# Nanobody mutations at the interface with a Brevundimonas DUF2441 protein

The target is a DUF2441 domain-containing protein from Brevundimonas.

Target sequence: MRTYYHVDRGRSLRAGLALPLKDGLSVFGQAYWFKITANPPRLDDDATRREHSLETLRRERFGNLPGSRMTALFAAATLEEALLFAERIEPRPMVPVPIFEVTSSRAESRDSLWLDFVAPPDRTEAYHEAYWRGETTNHRPAVGPRRDPHFEVVLQLPVQVGAQVASWLP

Starting nanobody (VHH), numbered sequentially along the chain: QVQLQESGGGLVQPGGSLRLSCIASGRTSSIKAMGWFRQVPGKERTFVSGIFLEAGNTYYVNSVKGRFTISRDRAKNTVYLQMNSLKPEDTAVYYCAAQDVAKFKSYWGQGTQVTVSS

Here is the predicted structure of the unmutated complex.
């Protein structure tokens, strides 16, 4: 079982902690569940619209085969990548952010840059499909710098938290 | 396979309070979330409040935050909605919902009428 690196933005983890599903969801999934499953959905911000689209596509177009973000913890494949992710946290942390080793029986690498483009709804849907297919972005803008892929690892709960291996200082 | 029974609706003056209850029965072991929706005639049923049964986390639509409180009694398979400072715009049929999160399945009660008028 491979070790991954989780940036603990919420400062809620400790070494040795086991993270089970709770009410069938991760903490991430619980934050979105009632918003994205309401009738009509309560899509008050871009993050919620993104998560609603992603989970709807996963169920309806991918037969529930990719691991859901609603049952996941997000990590990086290397400590270096975790540190780069921590540098991009917004709003900027005011306290040190711990980085933990984490393991799961199921881990899937996804390019999250697909989720960061501003586009009309039909193109946004195609980007979310590419995310689920595990495709890698190749962003080549006519103006401005190229954006590199942002790989994240989607770890299905239960997740085992290992040692704290770093602390990112703002 | 899951039956929901609401109670506690009625007629109340503006500023008044009501407490709704919803009892779940049947095959409830797969139910992980419960909540309340409301429906005004001619409009779609809309989310009011939800609670995760194990975690206890609660969620509210903005128009009821600070006035309504959802809670649960896990031993009785019951959720409650305490509605305070009621306004005429809260008038609706209130439906209890129970959710099998893993299967994306919702079960509904029959509804209970809440009427807020002077």
């Amino acid at each position: 079982m491979r070790t991954y690196y989780h940036v603990d933005r919420g400062r809620s983890l400790r070494a040795g902690l086991a993270l089970p599903l709770k009410d069938g969801l991760s903490v991430f999934g619980q934050a979105y569940w009632f918003k994205i499953t309401a009738n009509p959905p309560r899509l008050d911000d871009d993050a919620t619209r993104r998560e609603h689209s992603l989970e709807t596509l996963r169920r309806e177009r991918f037969g529930n085969l990719p691991g859901s973000r609603m049952t996941a913890l997000f990590a990086a494949a290397t400590l270096e990548e975790a540190l780069l992710f921590a540098e991009r946290i917004e709003p900027r942390p005011m306290v040190p952010v711990p980085i933990f080793e984490v393991t799961s029986s199921r881990a899937e690498s996804r390019d999250s840059l697909w989720l960061d483009f501003v586009a009309p709804p039909d193109r946004t849907e195609a980007y979310h499909e590419a995310y689920w297919r595990g495709e890698t972005t190749n962003h080549r803008p006519a103006v401005g710098p190229r954006r590199d892929p942002h790989f994240e690892v989607v770890l299905q709960l239960p997740v085992q938290v290992g040692a704290q291996v770093a602390s990112w200082l703002p | 396979q899951v039956q929901l029974q609401e109670s506690g609706g009625g007629l109340v003056q503006p500023g008044g309070s009501l407490r709704l209850s919803c009892i779940a029965s049947g095959r409830t072991s797969s139910i992980k979330a419960m909540g309340w929706f409301r429906q005004v005639p001619g409009k779609e049923r809309t989310f009011v409040s939800g609670i995760f049964l194990e975690a206890g986390n609660t969620y509210y639509v903005n128009s009821v935050k600070g006035r309504f409180t959802i809670s649960r009694d896990r031993a009785k398979n019951t959720v409650y909605l305490q509605m305070n400072s009621l306004k005429p715009e809260d008038t609706a049929v209130y439906y209890c919902a129970a959710q099998d999160v893993a299967k994306f399945k919702s079960y509904w009660g029959q509804g209970t009428q809440v009427t807020v008028s002077s």

Every structure and effect reported here comes from computational prediction, not from measurement.

## Y59→R

Replacing the binder's CDR2 tyrosine with arginine, Y59→R, is favored by the calculation. Both side chains hydrogen-bond to the backbone of target Q30 and lie against target F34, so the local contacts do not explain the gain. Nearby, binder E54 adds a hydrogen bond to the backbone of target D23, while binder A55 loses touch with target K22. This mutant becomes the working design.

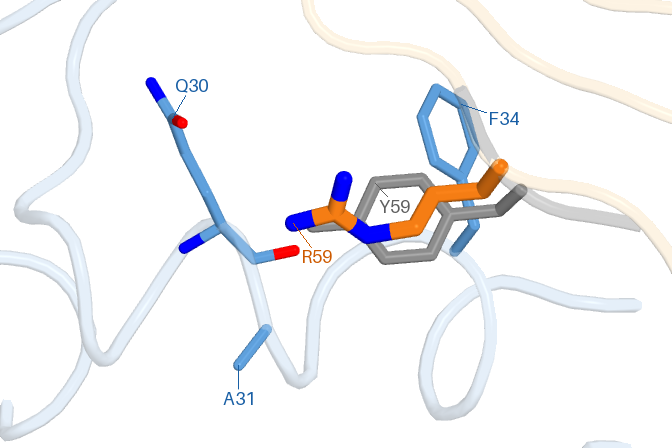
Binder Y59→R beside target Q30, A31 and F34, with the old side chain in gray, the new one in orange and target residues in blue. In every panel, a dashed line is a polar contact in that particular model; some don't hold up in repeat predictions, and the text doesn't count them.

## Q99→M

The CDR3 mutant Q99→M ranks far lower than the working design. The glutamine rests against target W33 and hydrogen-bonds to both W33 and T37, whereas methionine offers only nonpolar contact with target W33 and F34. The backbone hydrogen bond from binder L53 to target D23 also disappears. In this background the new packing apparently cannot repay the lost polar contacts, and Q99 stays.

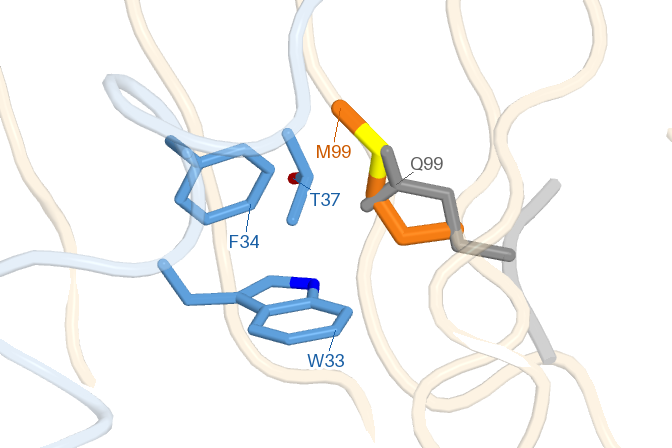
Binder Q99→M with target W33, F34 and T37.

## A55→S, R59→Y and F104→Y

With A55→S and the reversion R59→Y in the binder's CDR2, plus F104→Y in CDR3, the modelled interaction gets stronger. S55 keeps the backbone hydrogen bond to target D23, adds a hydrogen bond to target Q30 and touches target K22. Binder Y59 retains the arginine's contacts and also reaches target A31. Y104 sits among target W33, T37, E55 and R59 as the phenylalanine does, but now hydrogen-bonds to E55.

The hydroxyls at 55 and 104 plausibly help by finding polar partners without sacrificing packing, although no single mutation can be credited. Elsewhere, binder Q99 loses its packing against target W33 and its bond to T37. All three mutations are carried forward.

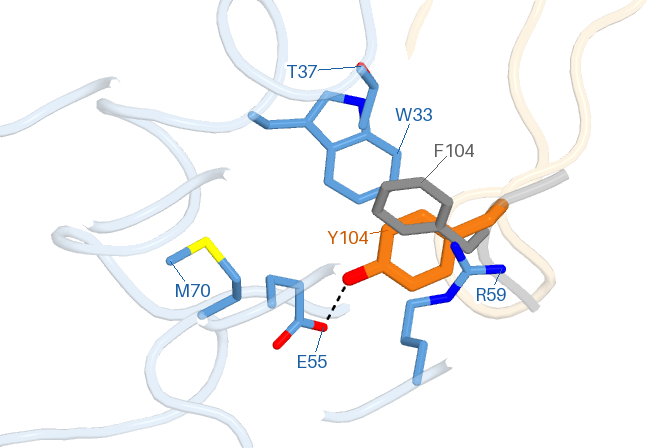
Binder F104→Y with target W33, T37, E55, R59 and M70.

## V101→F

V101→F, in CDR3, is strongly disfavored by the calculation. The valine fits against target L25 and W33, but the mutant cannot be placed reliably on the target. A phenyl ring may be too large for this hydrophobic spot, and the working design keeps V101.

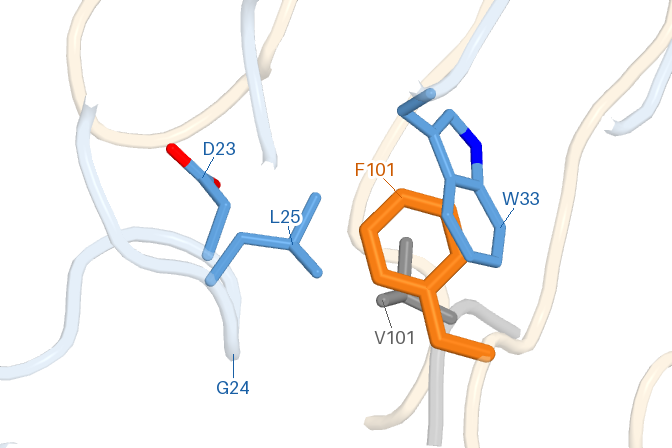
Binder V101→F superimposed on the working design's pose, with target D23, G24, L25 and W33.

## Y104→E

The modelled interaction gets much weaker with Y104→E in CDR3, and no dependable binding arrangement emerges. Glutamate removes the ring that lies against target W33 and T37. It would also put a negative charge near target E55, which the neighboring target R59 may not offset. The mutation is dropped.

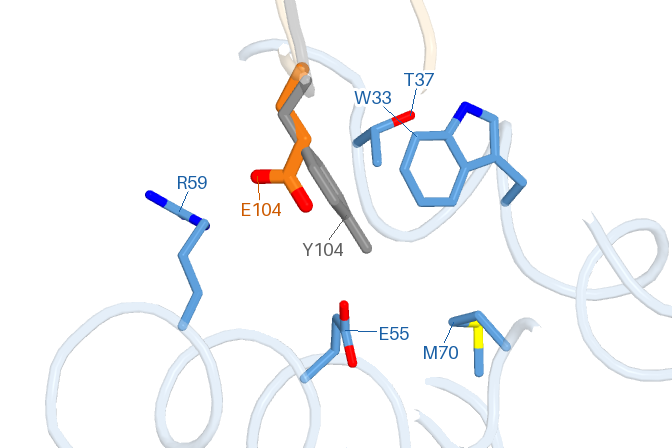
Binder Y104→E with target W33, T37, E55, R59 and M70.

## Q99→M alongside S55, Y59 and Y104

Made in the current working design, Q99→M ranks higher. Methionine trades a hydrogen bond to target W33 for packing against the rings of W33 and F34, which suit its flexible, nonpolar side chain. The binder's framework also engages: R45 gains a backbone hydrogen bond to target N39, T46 meets target P40, and F47 contacts target A38 in place of R42. Binder Y59 loses its bond to the backbone of target Q30.

The same mutation thus has opposite effects in two backgrounds. One possible reason is that glutamine here has already lost its T37 bond and its W33 packing, making it cheaper to replace. M99 joins the working design.

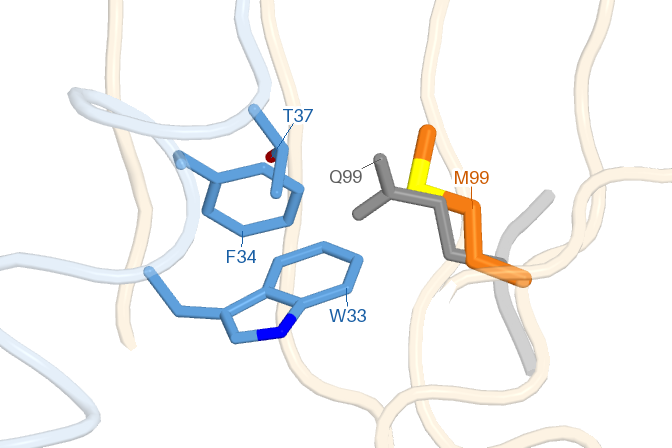
Binder Q99→M shown against target W33, F34 and T37.

## G50→F

The CDR2 mutation G50→F ranks far lower and is not kept. The glycine only grazes target F34, and the mutant's placement is too uncertain to assign contacts. Having no side chain here probably leaves room for F34 to settle against the binder.

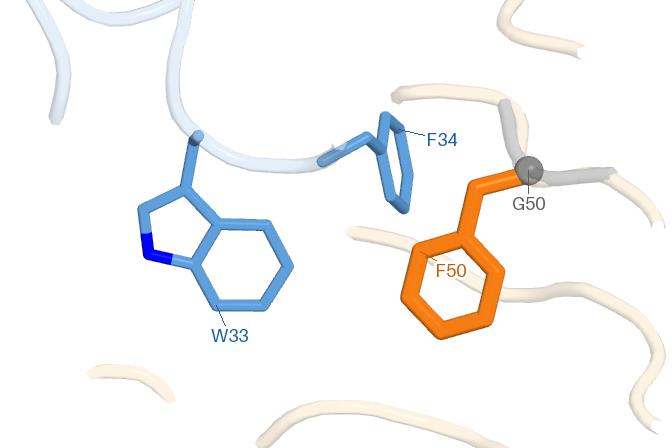
Binder G50→F overlaid on the working design's pose, with target W33 and F34.

## I51→T, F52→Q and S55→T

The calculation strongly disfavors the CDR2 combination I51→T, F52→Q and S55→T. In the working design, I51 is marginal to the interface, F52 spans target D23, L25, Q30, W33 and F34, and S55 hydrogen-bonds to target D23 and Q30. The mutant yields no trustworthy complex. Exchanging the central ring for a polar amide is a likely cause, but the mutations are not separated, and none is retained.

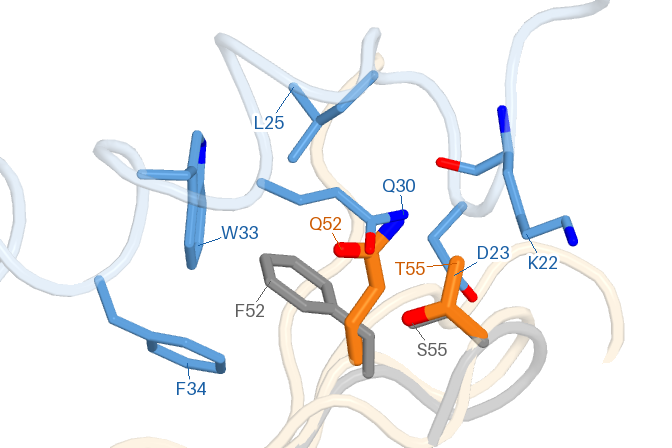
Binder F52→Q and S55→T laid onto the working design's pose, with target K22, D23, L25, Q30, W33 and F34.

## L53→R

With L53→R in CDR2, the modelled interaction gets weaker. Either residue bonds to target D23 through the backbone, and arginine forms no salt bridge with that aspartate. The framework contacts rearrange, with binder F37 and E44 reaching target A38 and P40 while binder R45 and F47 lose their backbone bonds to target N39. Those losses may account for the decline, and L53 remains.

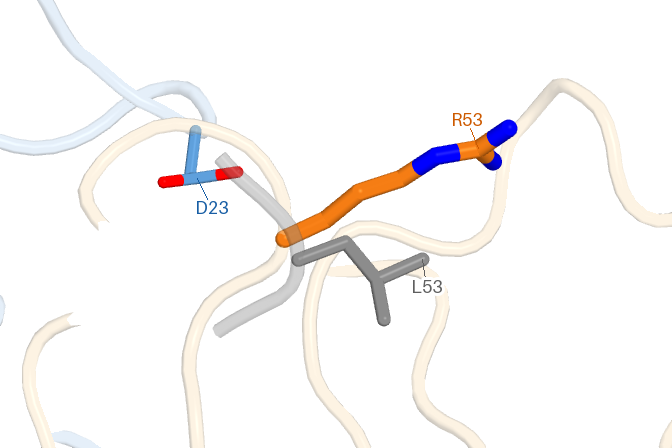
Binder L53→R next to target D23.

## I51→K

The CDR2 mutant I51→K ranks lower and is set aside. Lysine, like isoleucine, has minimal contact with target F34, yet the backbone bonds from binder R45 and F47 to target N39 are lost. The effect seems indirect, perhaps because a charged residue disturbs the binder's own packing.

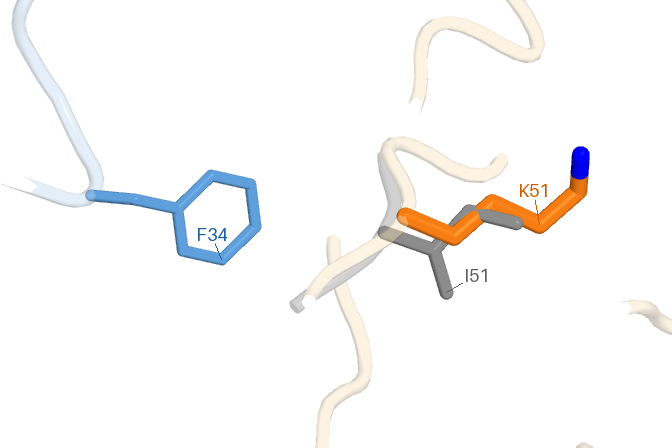
Binder I51→K near target F34.

## G50→R

G50→R, in CDR2, makes the modelled interaction much weaker. Where glycine allows a light touch with target F34, arginine leaves the binding geometry unresolved. An aromatic and a charged replacement behave alike, which suggests that bulk is the problem. The working design keeps G50.

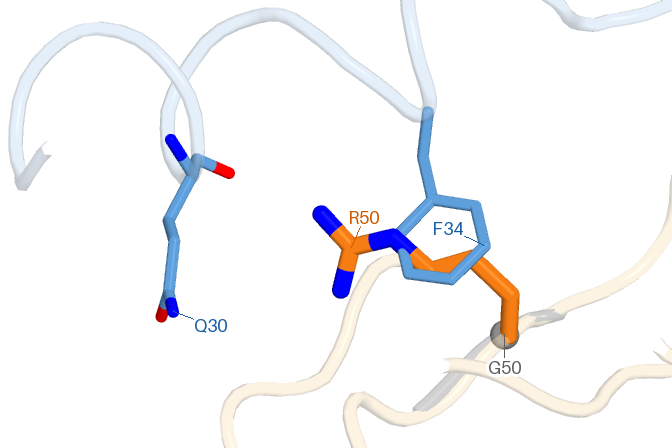
Binder G50→R superimposed on the working design's pose, with target Q30 and F34.

## F52→L, L53→I and N57→Q

Combining F52→L, L53→I and N57→Q in CDR2 gives a mutant that ranks far lower, with no reliable position on the target. Each change is chemically conservative but alters shape. Leucine may cover less of the patch around target W33 and F34, isoleucine branches beside the backbone that bonds to target D23, and glutamine may overshoot the asparagine's hydrogen bond to target Q30. Their separate effects are unknown, and all are discarded.

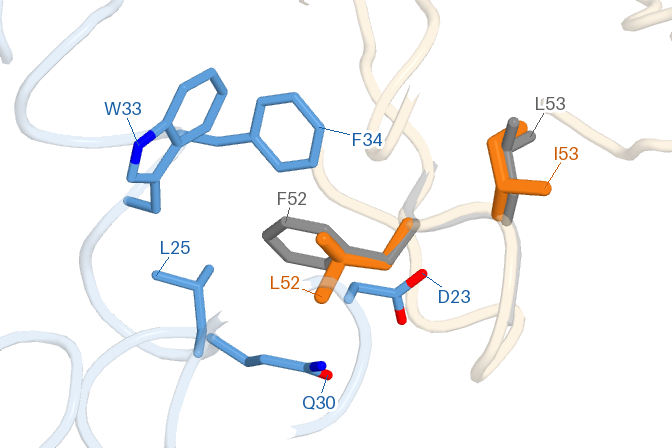
Binder F52→L and L53→I overlaid on the working design's pose, with target D23, L25, Q30, W33 and F34.

## S55→T, V101→L and Y104→F

S55→T in CDR2, together with V101→L and Y104→F in CDR3, is heavily disfavored by the calculation. T55 still bonds to target D23 but no longer to Q30. L101 keeps target W33, leaves L25 and gains a backbone hydrogen bond with target R59. F104 loses the bond to target E55 and the contact with W33, meeting target I36 and T56 instead.

The binder as a whole shifts. Losing hydrogen bonds in both loops may loosen its fit, though the cause cannot be assigned to one mutation. The working design is unchanged.

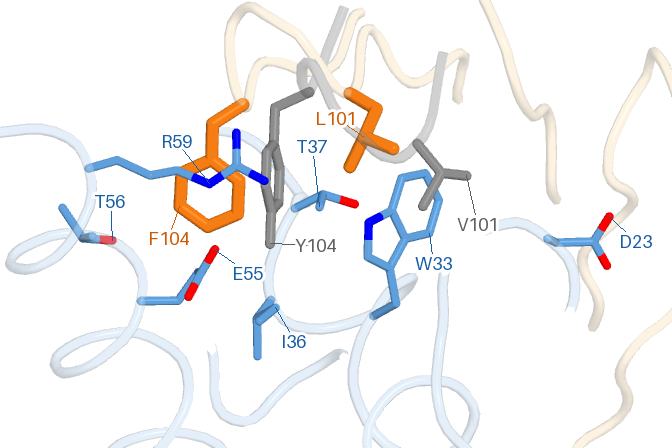
Binder Y104→F and V101→L with target D23, W33, I36, T37, E55, T56 and R59.

## Y104→W

The CDR3 mutant Y104→W ranks lower. Tryptophan preserves the contacts with target W33, T37, E55 and R59 but lacks the hydrogen bond to E55, and binder M99 loses contact with target W33. The penalty is milder than with glutamate, suggesting that an aromatic ring supplies part of what this site needs. Y104 is retained.

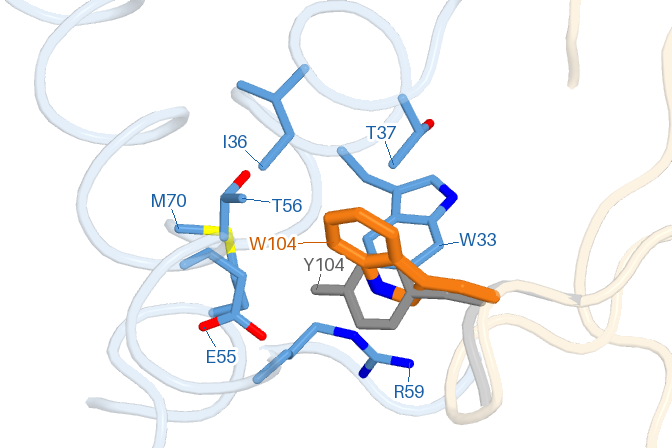
Binder Y104→W with target W33, I36, T37, E55, T56, R59 and M70.

## K32→M, F52→Y and L53→N

The modelled interaction weakens when K32→M in CDR1 accompanies F52→Y and L53→N in CDR2. Binder positions 32 and 53 keep their contacts with target D23. Y52 gains a hydrogen bond to the backbone of target Q30 but gives up W33. The binder also moves, and its R45 loses the backbone bond to target N39. The new polar contact may not compensate for this altered fit, although no mutation is isolated. None is carried forward.

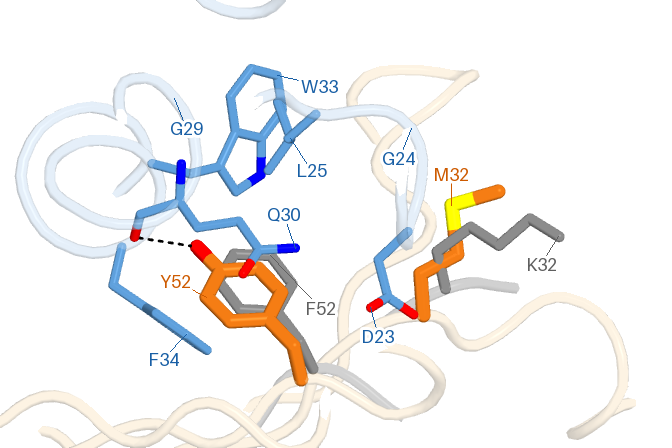
Binder F52→Y and K32→M with target D23, L25, Q30, W33, F34 and neighboring residues.

## The final design and what the predictions favor

The best design carries A55→S, Q99→M and F104→Y. It ranks far higher than the starting nanobody, and its interface is predicted with confidence.

Final sequence: QVQLQESGGGLVQPGGSLRLSCIASGRTSSIKAMGWFRQVPGKERTFVSGIFLESGNTYYVNSVKGRFTISRDRAKNTVYLQMNSLKPEDTAVYYCAAMDVAKYKSYWGQGTQVTVSS

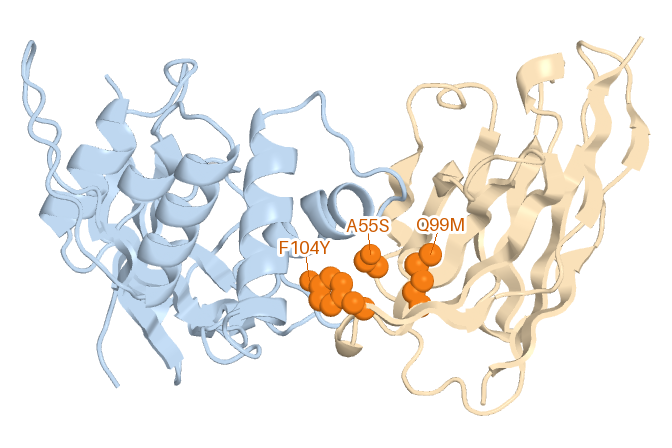
The final complex, with the target in pale blue, the binder in pale orange and side chains that differ from the start as orange spheres.

The predictions favor a binder that surrounds the target's helical W33 and F34 with closely fitted nonpolar side chains: phenylalanine at 52, a compact valine at 101 and methionine at 99. That methionine is favored only in the background containing S55, Y59 and Y104. At 104 the preference is for tyrosine, which combines aromatic packing with a hydrogen bond to target E55.

Around this core, the favored design holds target D23 through the backbone of binder residues 53 to 55, and target Q30 through the short polar side chains of S55 and N57. Framework R45 and F47 add backbone bonds to target N39. The calculation disfavors bulky residues at binder position 50, phenylalanine at 101, positive charge at 51 or 53, and glutamate or tryptophan at 104. Every tested combination that replaces F52 also ranks lower.